The surface this nanobody covers on polyketide synthase PksL, from an unclassified Luteibacter, is a patch of helices and connecting loops, where aromatic and aliphatic side chains lie among polar and charged ones.

Target sequence: MVDNDQLQASTEAYLERVVLEAFEEADPPLDPADHPFDADTPFRDFGIDSFLVLKILIRLERDFGSLPKTLMFEHTNIQELASYLATEHAEAASWVASEGQVSSTT

Starting binder: QVQLVETGGGLVQAGGSLRLSCATSGFDISFLAMGWYRQAPGKERELVASIDRDGSTNYADSVKGRFTISRDNAKNTISLEMNSLKPDDTAVYYCNILLGPGIPLDNWGQGTQVTVSS

Co-folded model of the target and the binder:
């Protein structure tokens, strides 16, 4: 019984974790203190390159199944991408929210 | 919507030159690696030139020294200057985003035909 605002917020939190994990996996790793972002920061301002975009897409496809490869180019920040996932892939979005151990206890 | 529109192809004599252009829309190329591919009849599409976000370039051995890739992030375009063209360069040329080594986006434009007569 997760409403759309809660699903949006948990999907944004999931995407933030995915981005931060991708920063750690970069070569060299990206320090979040040097690459700050929030939900409406355009991806082009994260300091990421095409290869890191690919790593993020691979992670998303593992959790959501087949997704357009244009995804992060059509939805250019975390807020927009989360809205797409929560709307067009709501069941998977609800699943990844629970797997990330984000609890809607309030 | 992501769109890639290639222009600048045509018929040219061997030894001639052409400049291809790729207009992109629906996305921002400024942080992306981009490339030019070509596909000759009956052959697989192959990467001939690439340029990363910092302007570093790579070329296939078959075109090295003859082709120059460039980018204009402000206009959201990339270009391919082709000199000393050979009949073996005859192909349809496509631009695309490079997500990694040998990994183009699976969204292609119509391409632009380059025909080099002997």
């Amino acid at each position: 019984m997760v409403d759309n605002d809660q699903l949006q917020a948990s999907t944004e939190a999931y995407l933030e974790r995915v981005v931060l994990e991708a920063f750690e996996e970069a070569d060299p790793p990206l320090d979040p203190a040097d690459h700050p972002f929030d939900a409406d920061t355009p991806f082009r301002d994260f300091g990421i390159d095409s290869f890191l975009v690919l790593k993020i897409l691979i992670r998303l496809e593992r959790d959501f199944g087949s997704l357009p490869k244009t995804l992060m180019f059509e939805h250019t920040n975390i807020q927009e991408l989360a809205s797409y996932l929560a709307t067009e892939h709501a069941e998977a979005a609800s699943w990844v929210a629970s797997e990330g151990q984000v609890s809607s206890t309030t | 919507q992501v769109q890639l529109v290639e222009t600048g192809g045509g018929l040219v004599q061997a030894g001639g030159s052409l400049r291809l252009s790729c207009a992109t829309s629906g996305f921002d190329i400024s942080f992306l690696a981009m490339g030019w591919y070509r596909q000759a009849p009956g052959k697989e599409r192959e990467l001939v030139a690439s340029i990363d976000r910092d302007g570093s370039t790579n070329y296939a051995d078959s075109v090295k020294g003859r082709f120059t890739i460039s980018r204009d992030n402000a206009k959201n375009t990339i270009s391919l200057e082709m000199n000393s063209l050979k009949p073996d360069d005859t192909a349809v040329y496509y631009c695309n985003i490079l997500l990694g080594p040998g990994i183009p986006l699976d969204n292609w434009g119509q391409g632009t035909q380059v025909t080099v007569s002997s």

Numbering is sequential along each chain and follows no antibody scheme. All structures and outcomes here are computed predictions, untested by experiment. Each variant is made from and compared with the reference, the best binder so far, which is initially the starting design.

The p.Phe31Asp, p.Leu105Asp and p.Asp106Gly variant is predicted to lose affinity. In the reference, CDR1 Phe31 rests against target Arg44 and Ile48, while CDR3 Leu105 covers target Lys69, Thr70 and Phe73, and its neighbour Asp106 touches that lysine. No reliable pose emerges for the variant. Putting charges where hydrophobic groups pack is a plausible cost, but no single mutation can be blamed.

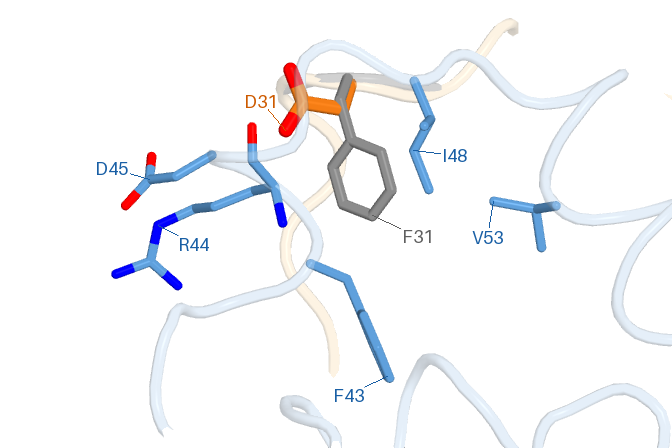
Binder p.Phe31Asp, with the old side chain gray, the new one orange, and target residues including Arg44 and Ile48 blue. The close-ups each come from a single predicted structure, whose polar contacts are dashed; the text follows the consensus of the predictions, so the two can differ.

In the prediction, p.Asp28Tyr makes the nanobody bind worse. CDR1 Asp28 forms a salt bridge with target Arg44, which a neutral, bulky tyrosine cannot reproduce. The variant's placement is uncertain.

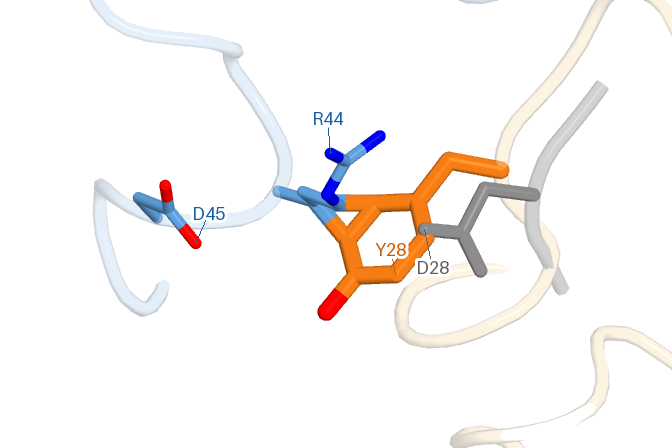
Binder p.Asp28Tyr beside target Arg44 and Asp45.

One would expect the p.Leu99Ile variant to bind more weakly than the reference. CDR3 Leu99 lies against target Leu54 and Phe73 and shares a backbone hydrogen bond with target Phe51. Isoleucine is just as hydrophobic but branches nearer the backbone, so shape may be the problem, though there is no dependable pose to confirm it.

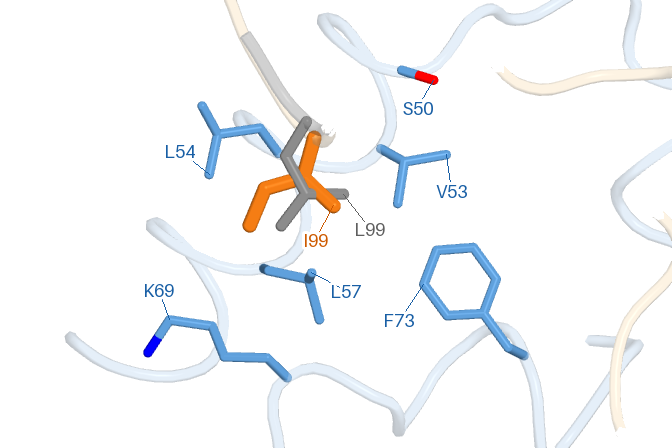
Binder p.Leu99Ile among target Val53, Leu54 and Phe73.

The p.Ser30Glu and p.Leu32Met variant gains predicted affinity and becomes the reference. In CDR1, neither serine nor glutamate at position 30 holds a steady contact, and Met32 meets target Ser50 and Phe73 as leucine does. Binder Phe31 loses target Ile48, and binder Asn107 loosens from target Thr70. Flexible methionine may fit more comfortably, but the contacts do not explain the gain.

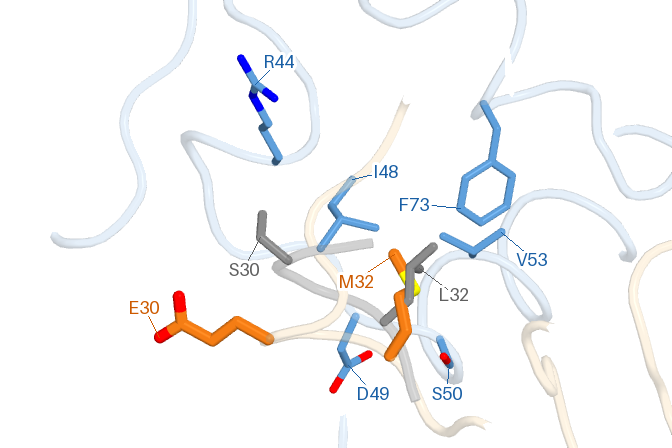
Binder p.Ser30Glu and p.Leu32Met with target Arg44, Ser50 and Phe73.

On this new reference, p.Asp28Tyr makes modelled binding far worse. It again removes the acid that pairs with target Arg44, and again no convincing complex results.

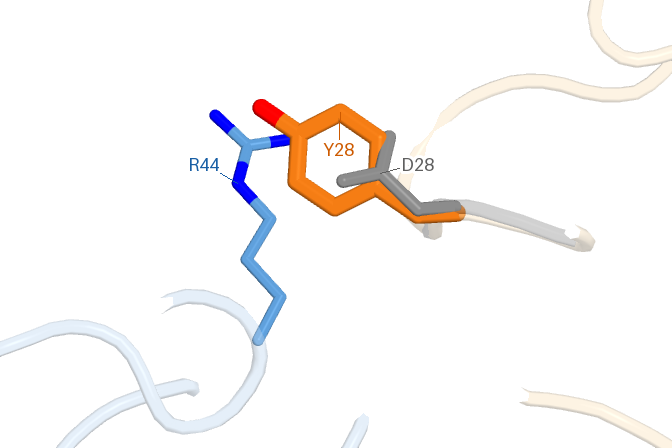
Binder p.Asp28Tyr beside target Arg44.

One would expect the p.Leu99Asn, p.Gly100Pro and p.Ile103Val variant to bind far more weakly. In the reference CDR3, Leu99 nestles among target Val53, Leu54, Lys69 and Phe73, Gly100 grazes target Leu54, and Ile103 meets target Leu54 and Lys69. The variant cannot be placed reliably. Added polarity, a stiffened backbone and a shorter side chain could each disturb this packing.

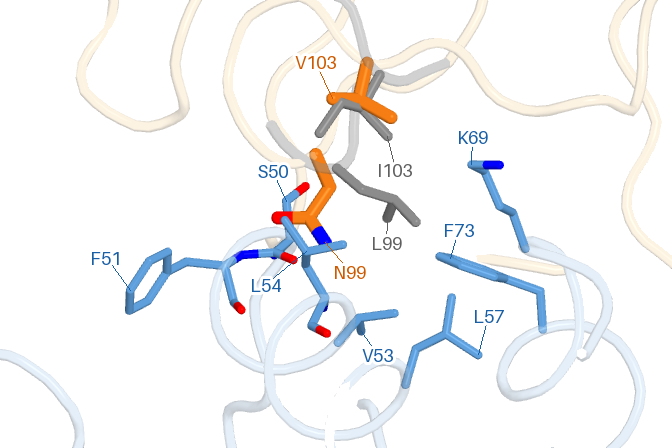
Binder p.Leu99Asn and p.Ile103Val near target Leu54, Lys69 and Phe73.

The p.Gly100Ile variant loses much of its predicted affinity. Binder Gly100 only brushes target Leu54, yet replacing it leaves no trustworthy pose. The loop probably needs glycine's backbone freedom or lacks room for a branched side chain.

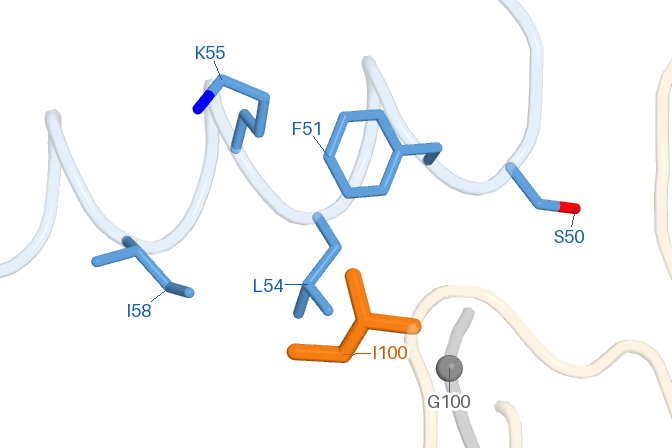
Binder p.Gly100Ile near target Phe51, Leu54 and Lys55.

As modelled, p.Leu105Thr makes the nanobody bind worse. Threonine keeps the contacts with target Lys69 and Thr70 but no longer reaches target Phe73. A shorter, more polar side chain presumably covers this spot less well, and renewed packing of binder Asn107 against target Thr70 does not make up the difference.

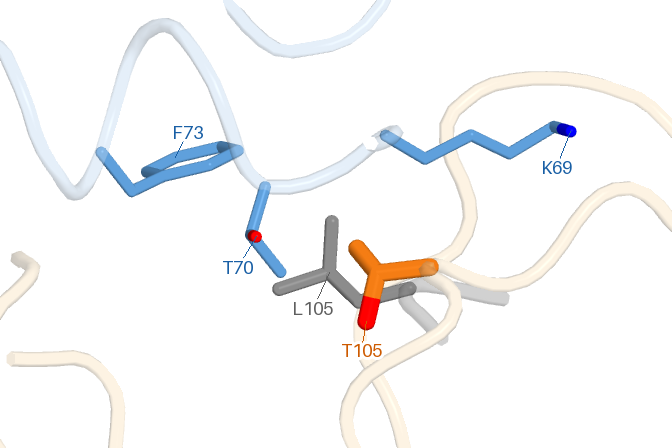
Binder p.Leu105Thr with target Lys69, Thr70 and Phe73.

The p.Phe27Asn, p.Asp28Glu and p.Asp106Met variant would be expected to bind much more weakly. In the reference, CDR1 Phe27 touches target Phe73, binder Asp28 pairs with target Arg44, and binder Asp106 hydrogen-bonds to the backbone of target Lys69. The variant has no settled pose. Losing the ring, lengthening one acid and removing the other may all contribute.

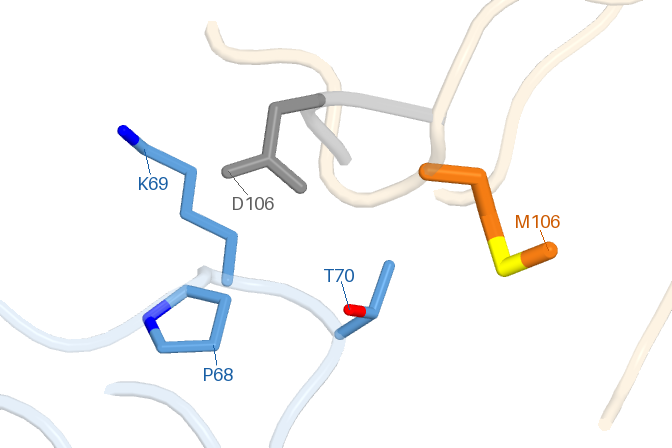
Binder p.Asp106Met beside target Pro68, Lys69 and Thr70.

The p.Phe27Tyr variant roughly keeps its predicted affinity and is not carried forward. Either ring lies against target Phe73, so the added hydroxyl seems tolerated. The salt bridge from binder Asp28 to target Arg44 disappears at little apparent cost, suggesting that tyrosine at position 28 does harm beyond breaking that bridge.

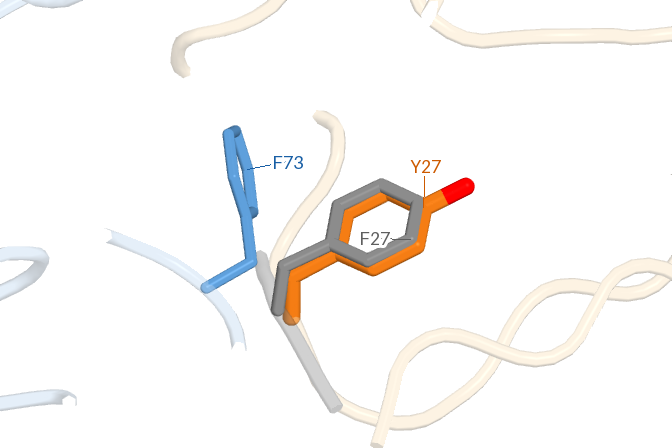
Binder p.Phe27Tyr beside target Phe73.

Together, p.Ile97Phe and p.Gly100Ser make computed binding worse. The nanobody sits differently: CDR3 residue 97 trades target Phe73 for Phe51, and residue 100 skims target Thr70 instead of Leu54. Either the larger ring or the loss of glycine could disfavor the original arrangement.

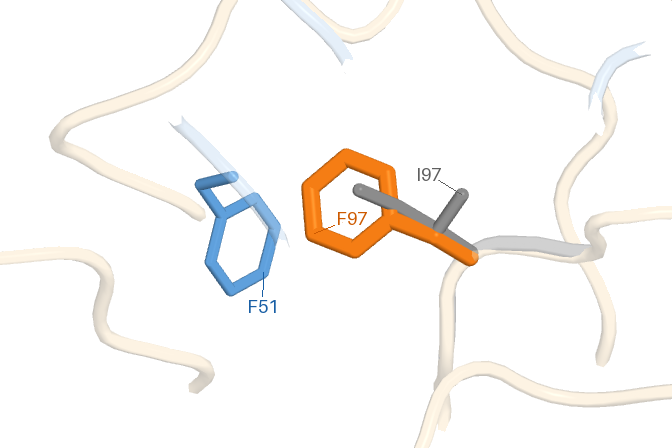
Binder p.Ile97Phe near target Phe51, with the old binder laid onto the new pose.

One would expect the p.Asp28Ile, p.Glu30Ser and p.Met32Leu variant to bind far more weakly. It removes the acid facing target Arg44 and undoes both retained mutations, including the methionine against target Ser50 and Phe73. No credible pose remains, and the effects cannot be separated here.

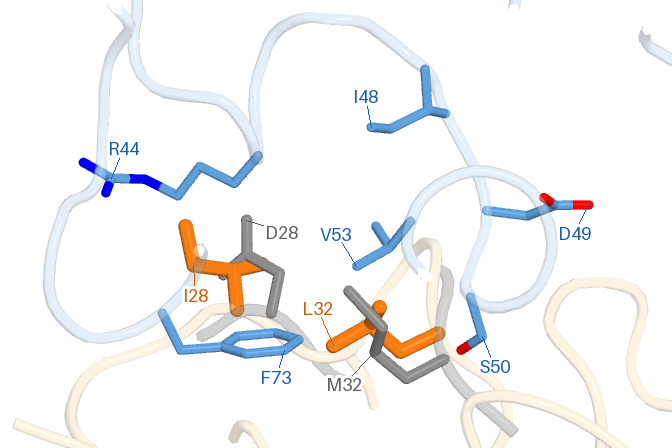
Binder p.Asp28Ile and p.Met32Leu with target Arg44, Ser50 and Phe73.

The p.Asn107His variant loses predicted affinity. At the end of CDR3, histidine presses against target Thr70, which asparagine hardly reaches, while binder Asp28 loses its salt bridge to target Arg44. Since p.Phe27Tyr drops that bridge harmlessly, the contacts do not fully explain the loss.

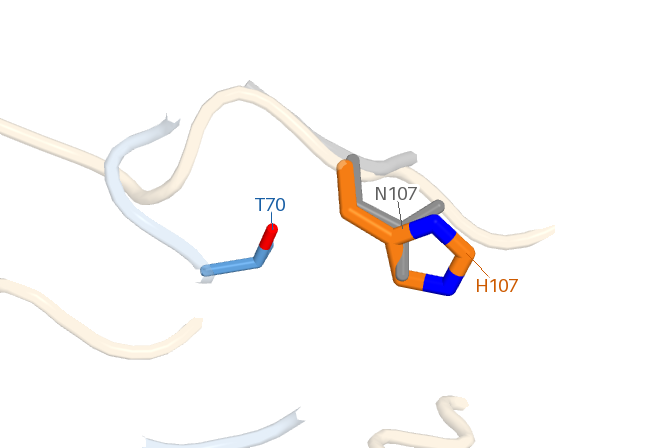
Binder p.Asn107His beside target Thr70.

By itself, p.Met32Leu makes predicted binding far worse. Binder Met32 lies against target Ser50 and Phe73, and restoring leucine leaves the pose unresolved. Methionine therefore matters, at least alongside binder Glu30, perhaps because its unbranched chain adapts better to this surface.

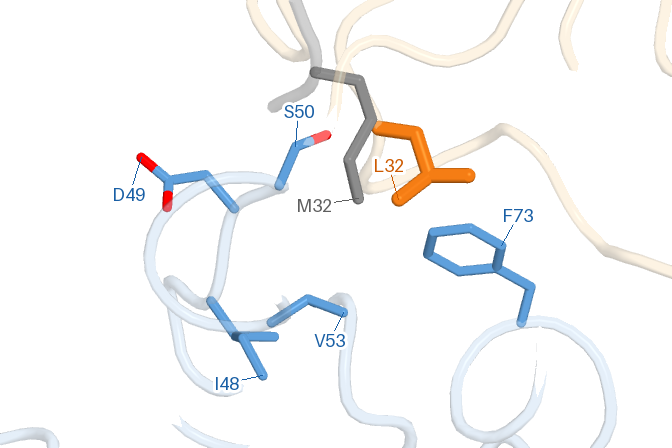
Binder p.Met32Leu among target Ser50, Val53 and Phe73.

One would expect much weaker binding from the p.Asp28Ser and p.Gly100Ile variant. It gives up the salt bridge to target Arg44 and the glycine next to target Leu54, and finds no clear placement. Isoleucine at position 100 is very costly alone, so the serine's share is unknown.

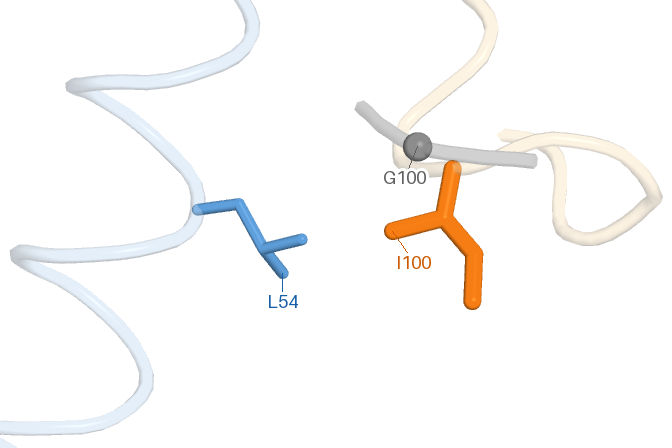
Binder p.Gly100Ile beside target Leu54.

The p.Gly100Thr and p.Pro104Gln variant suffers a large loss of predicted affinity. Binder Gly100 and Pro104 make only glancing contact with target Leu54 and Lys69, respectively, yet the variant's pose is unreliable. Glycine and proline both influence backbone geometry, so the likely casualty is the shape of CDR3.

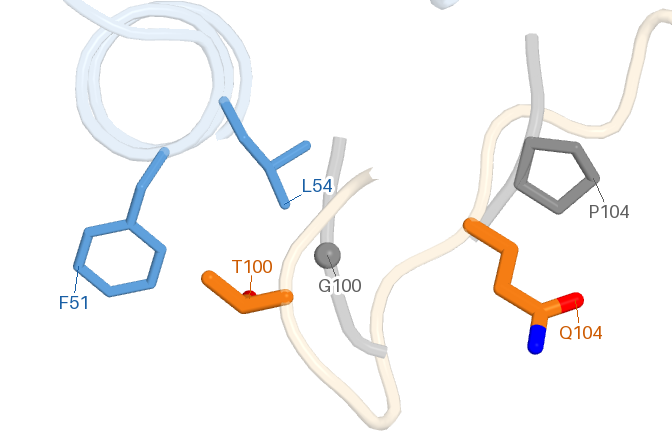
Binder p.Gly100Thr and p.Pro104Gln with target Phe51 and Leu54.

Combined, p.Phe31Trp, p.Ala33Thr and p.Leu105Val make modelled binding better, and all three enter the reference. Before the change, binder Phe31 touches target Asp49 and shares a backbone hydrogen bond with target Ser50, whereas Trp31 spreads across target Phe43, Arg44, Ile48, Val53 and Phe73. Binder Thr33 keeps alanine's backbone hydrogen bond to target Ser50, and binder Val105 holds target Lys69 and Thr70 but loses Phe73. CDR2 Arg53 exchanges its packing and salt bridge with target Asp49 for a hydrogen bond to the backbone of target Ile48. The broad indole ring is the likeliest source of the gain, though no variant isolates it.

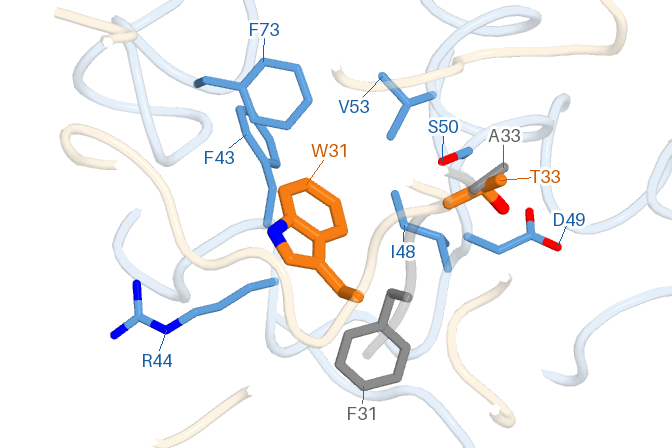
Binder p.Phe31Trp and p.Ala33Thr among target Phe43, Arg44, Ile48, Ser50 and Phe73.

One would expect the p.Glu30Asp variant to bind more tightly, and it becomes the reference. Glutamate scarcely meets target Arg44, while aspartate forms a salt bridge with it. The charge is unchanged, so the shorter chain probably positions the carboxylate better. Binder Met32 and Arg53 also gain contact with target Asp49, and binder Gly100 gains a backbone hydrogen bond with target Ser50.

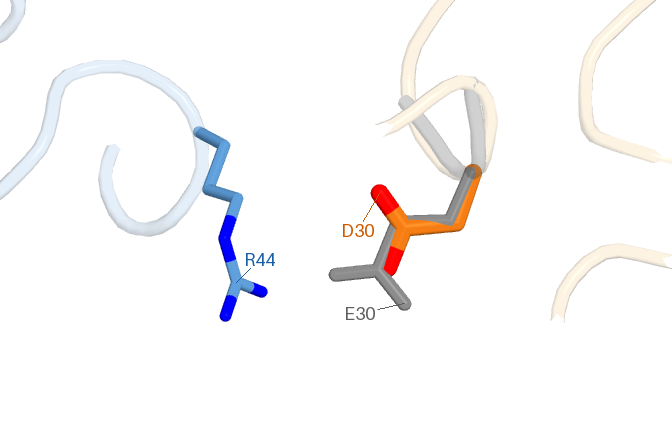
Binder p.Glu30Asp beside target Arg44.

The p.Leu98Met variant keeps about the same predicted affinity, and the reference stands. CDR3 residue 98 bonds to target Ser50 through its backbone in both cases, which may be why the side-chain swap matters little. The bond from binder Gly100 to that serine is lost without evident penalty.

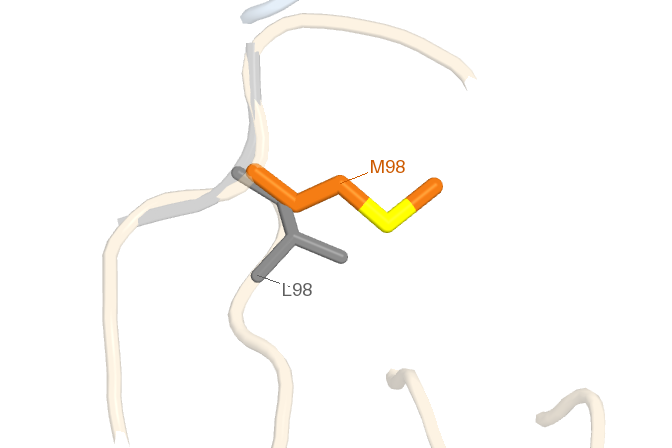
Binder p.Leu98Met, with no target residue close enough to be drawn.

The best design overall carries p.Ser30Asp, p.Phe31Trp, p.Leu32Met, p.Ala33Thr and p.Leu105Val. It is predicted to bind far better than the starting nanobody, and its interface is modelled with confidence.

Final binder: QVQLVETGGGLVQAGGSLRLSCATSGFDIDWMTMGWYRQAPGKERELVASIDRDGSTNYADSVKGRFTISRDNAKNTISLEMNSLKPDDTAVYYCNILLGPGIPVDNWGQGTQVTVSS

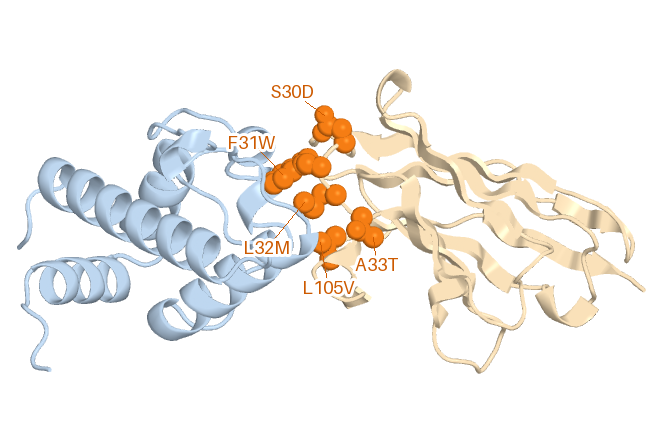
The final complex, with the target pale blue, the binder pale orange and side chains that differ from the start as orange spheres.

The predictions favor a binder that covers the hydrophobic patch around target Phe73, Val53 and Leu54 from both CDR1 and CDR3. In CDR1, that means an aromatic ring at 27, methionine at 32 and probably tryptophan at 31. In CDR3, it means leucine at 99, supported by aliphatic side chains at 97, 103 and 105. Around this core, they favor short acids, with binder Asp28 and Asp30 facing target Arg44 and binder Asp106 facing target Lys69, while the binder backbone at 33 and 98 bonds to target Ser50.

The predictions argue against replacing binder Gly100 or Asp28, since every variant that does so fares worse. They also disfavor isoleucine at 99, a return to leucine at 32, histidine at 107, and polar or charged side chains at hydrophobic packing positions such as 105.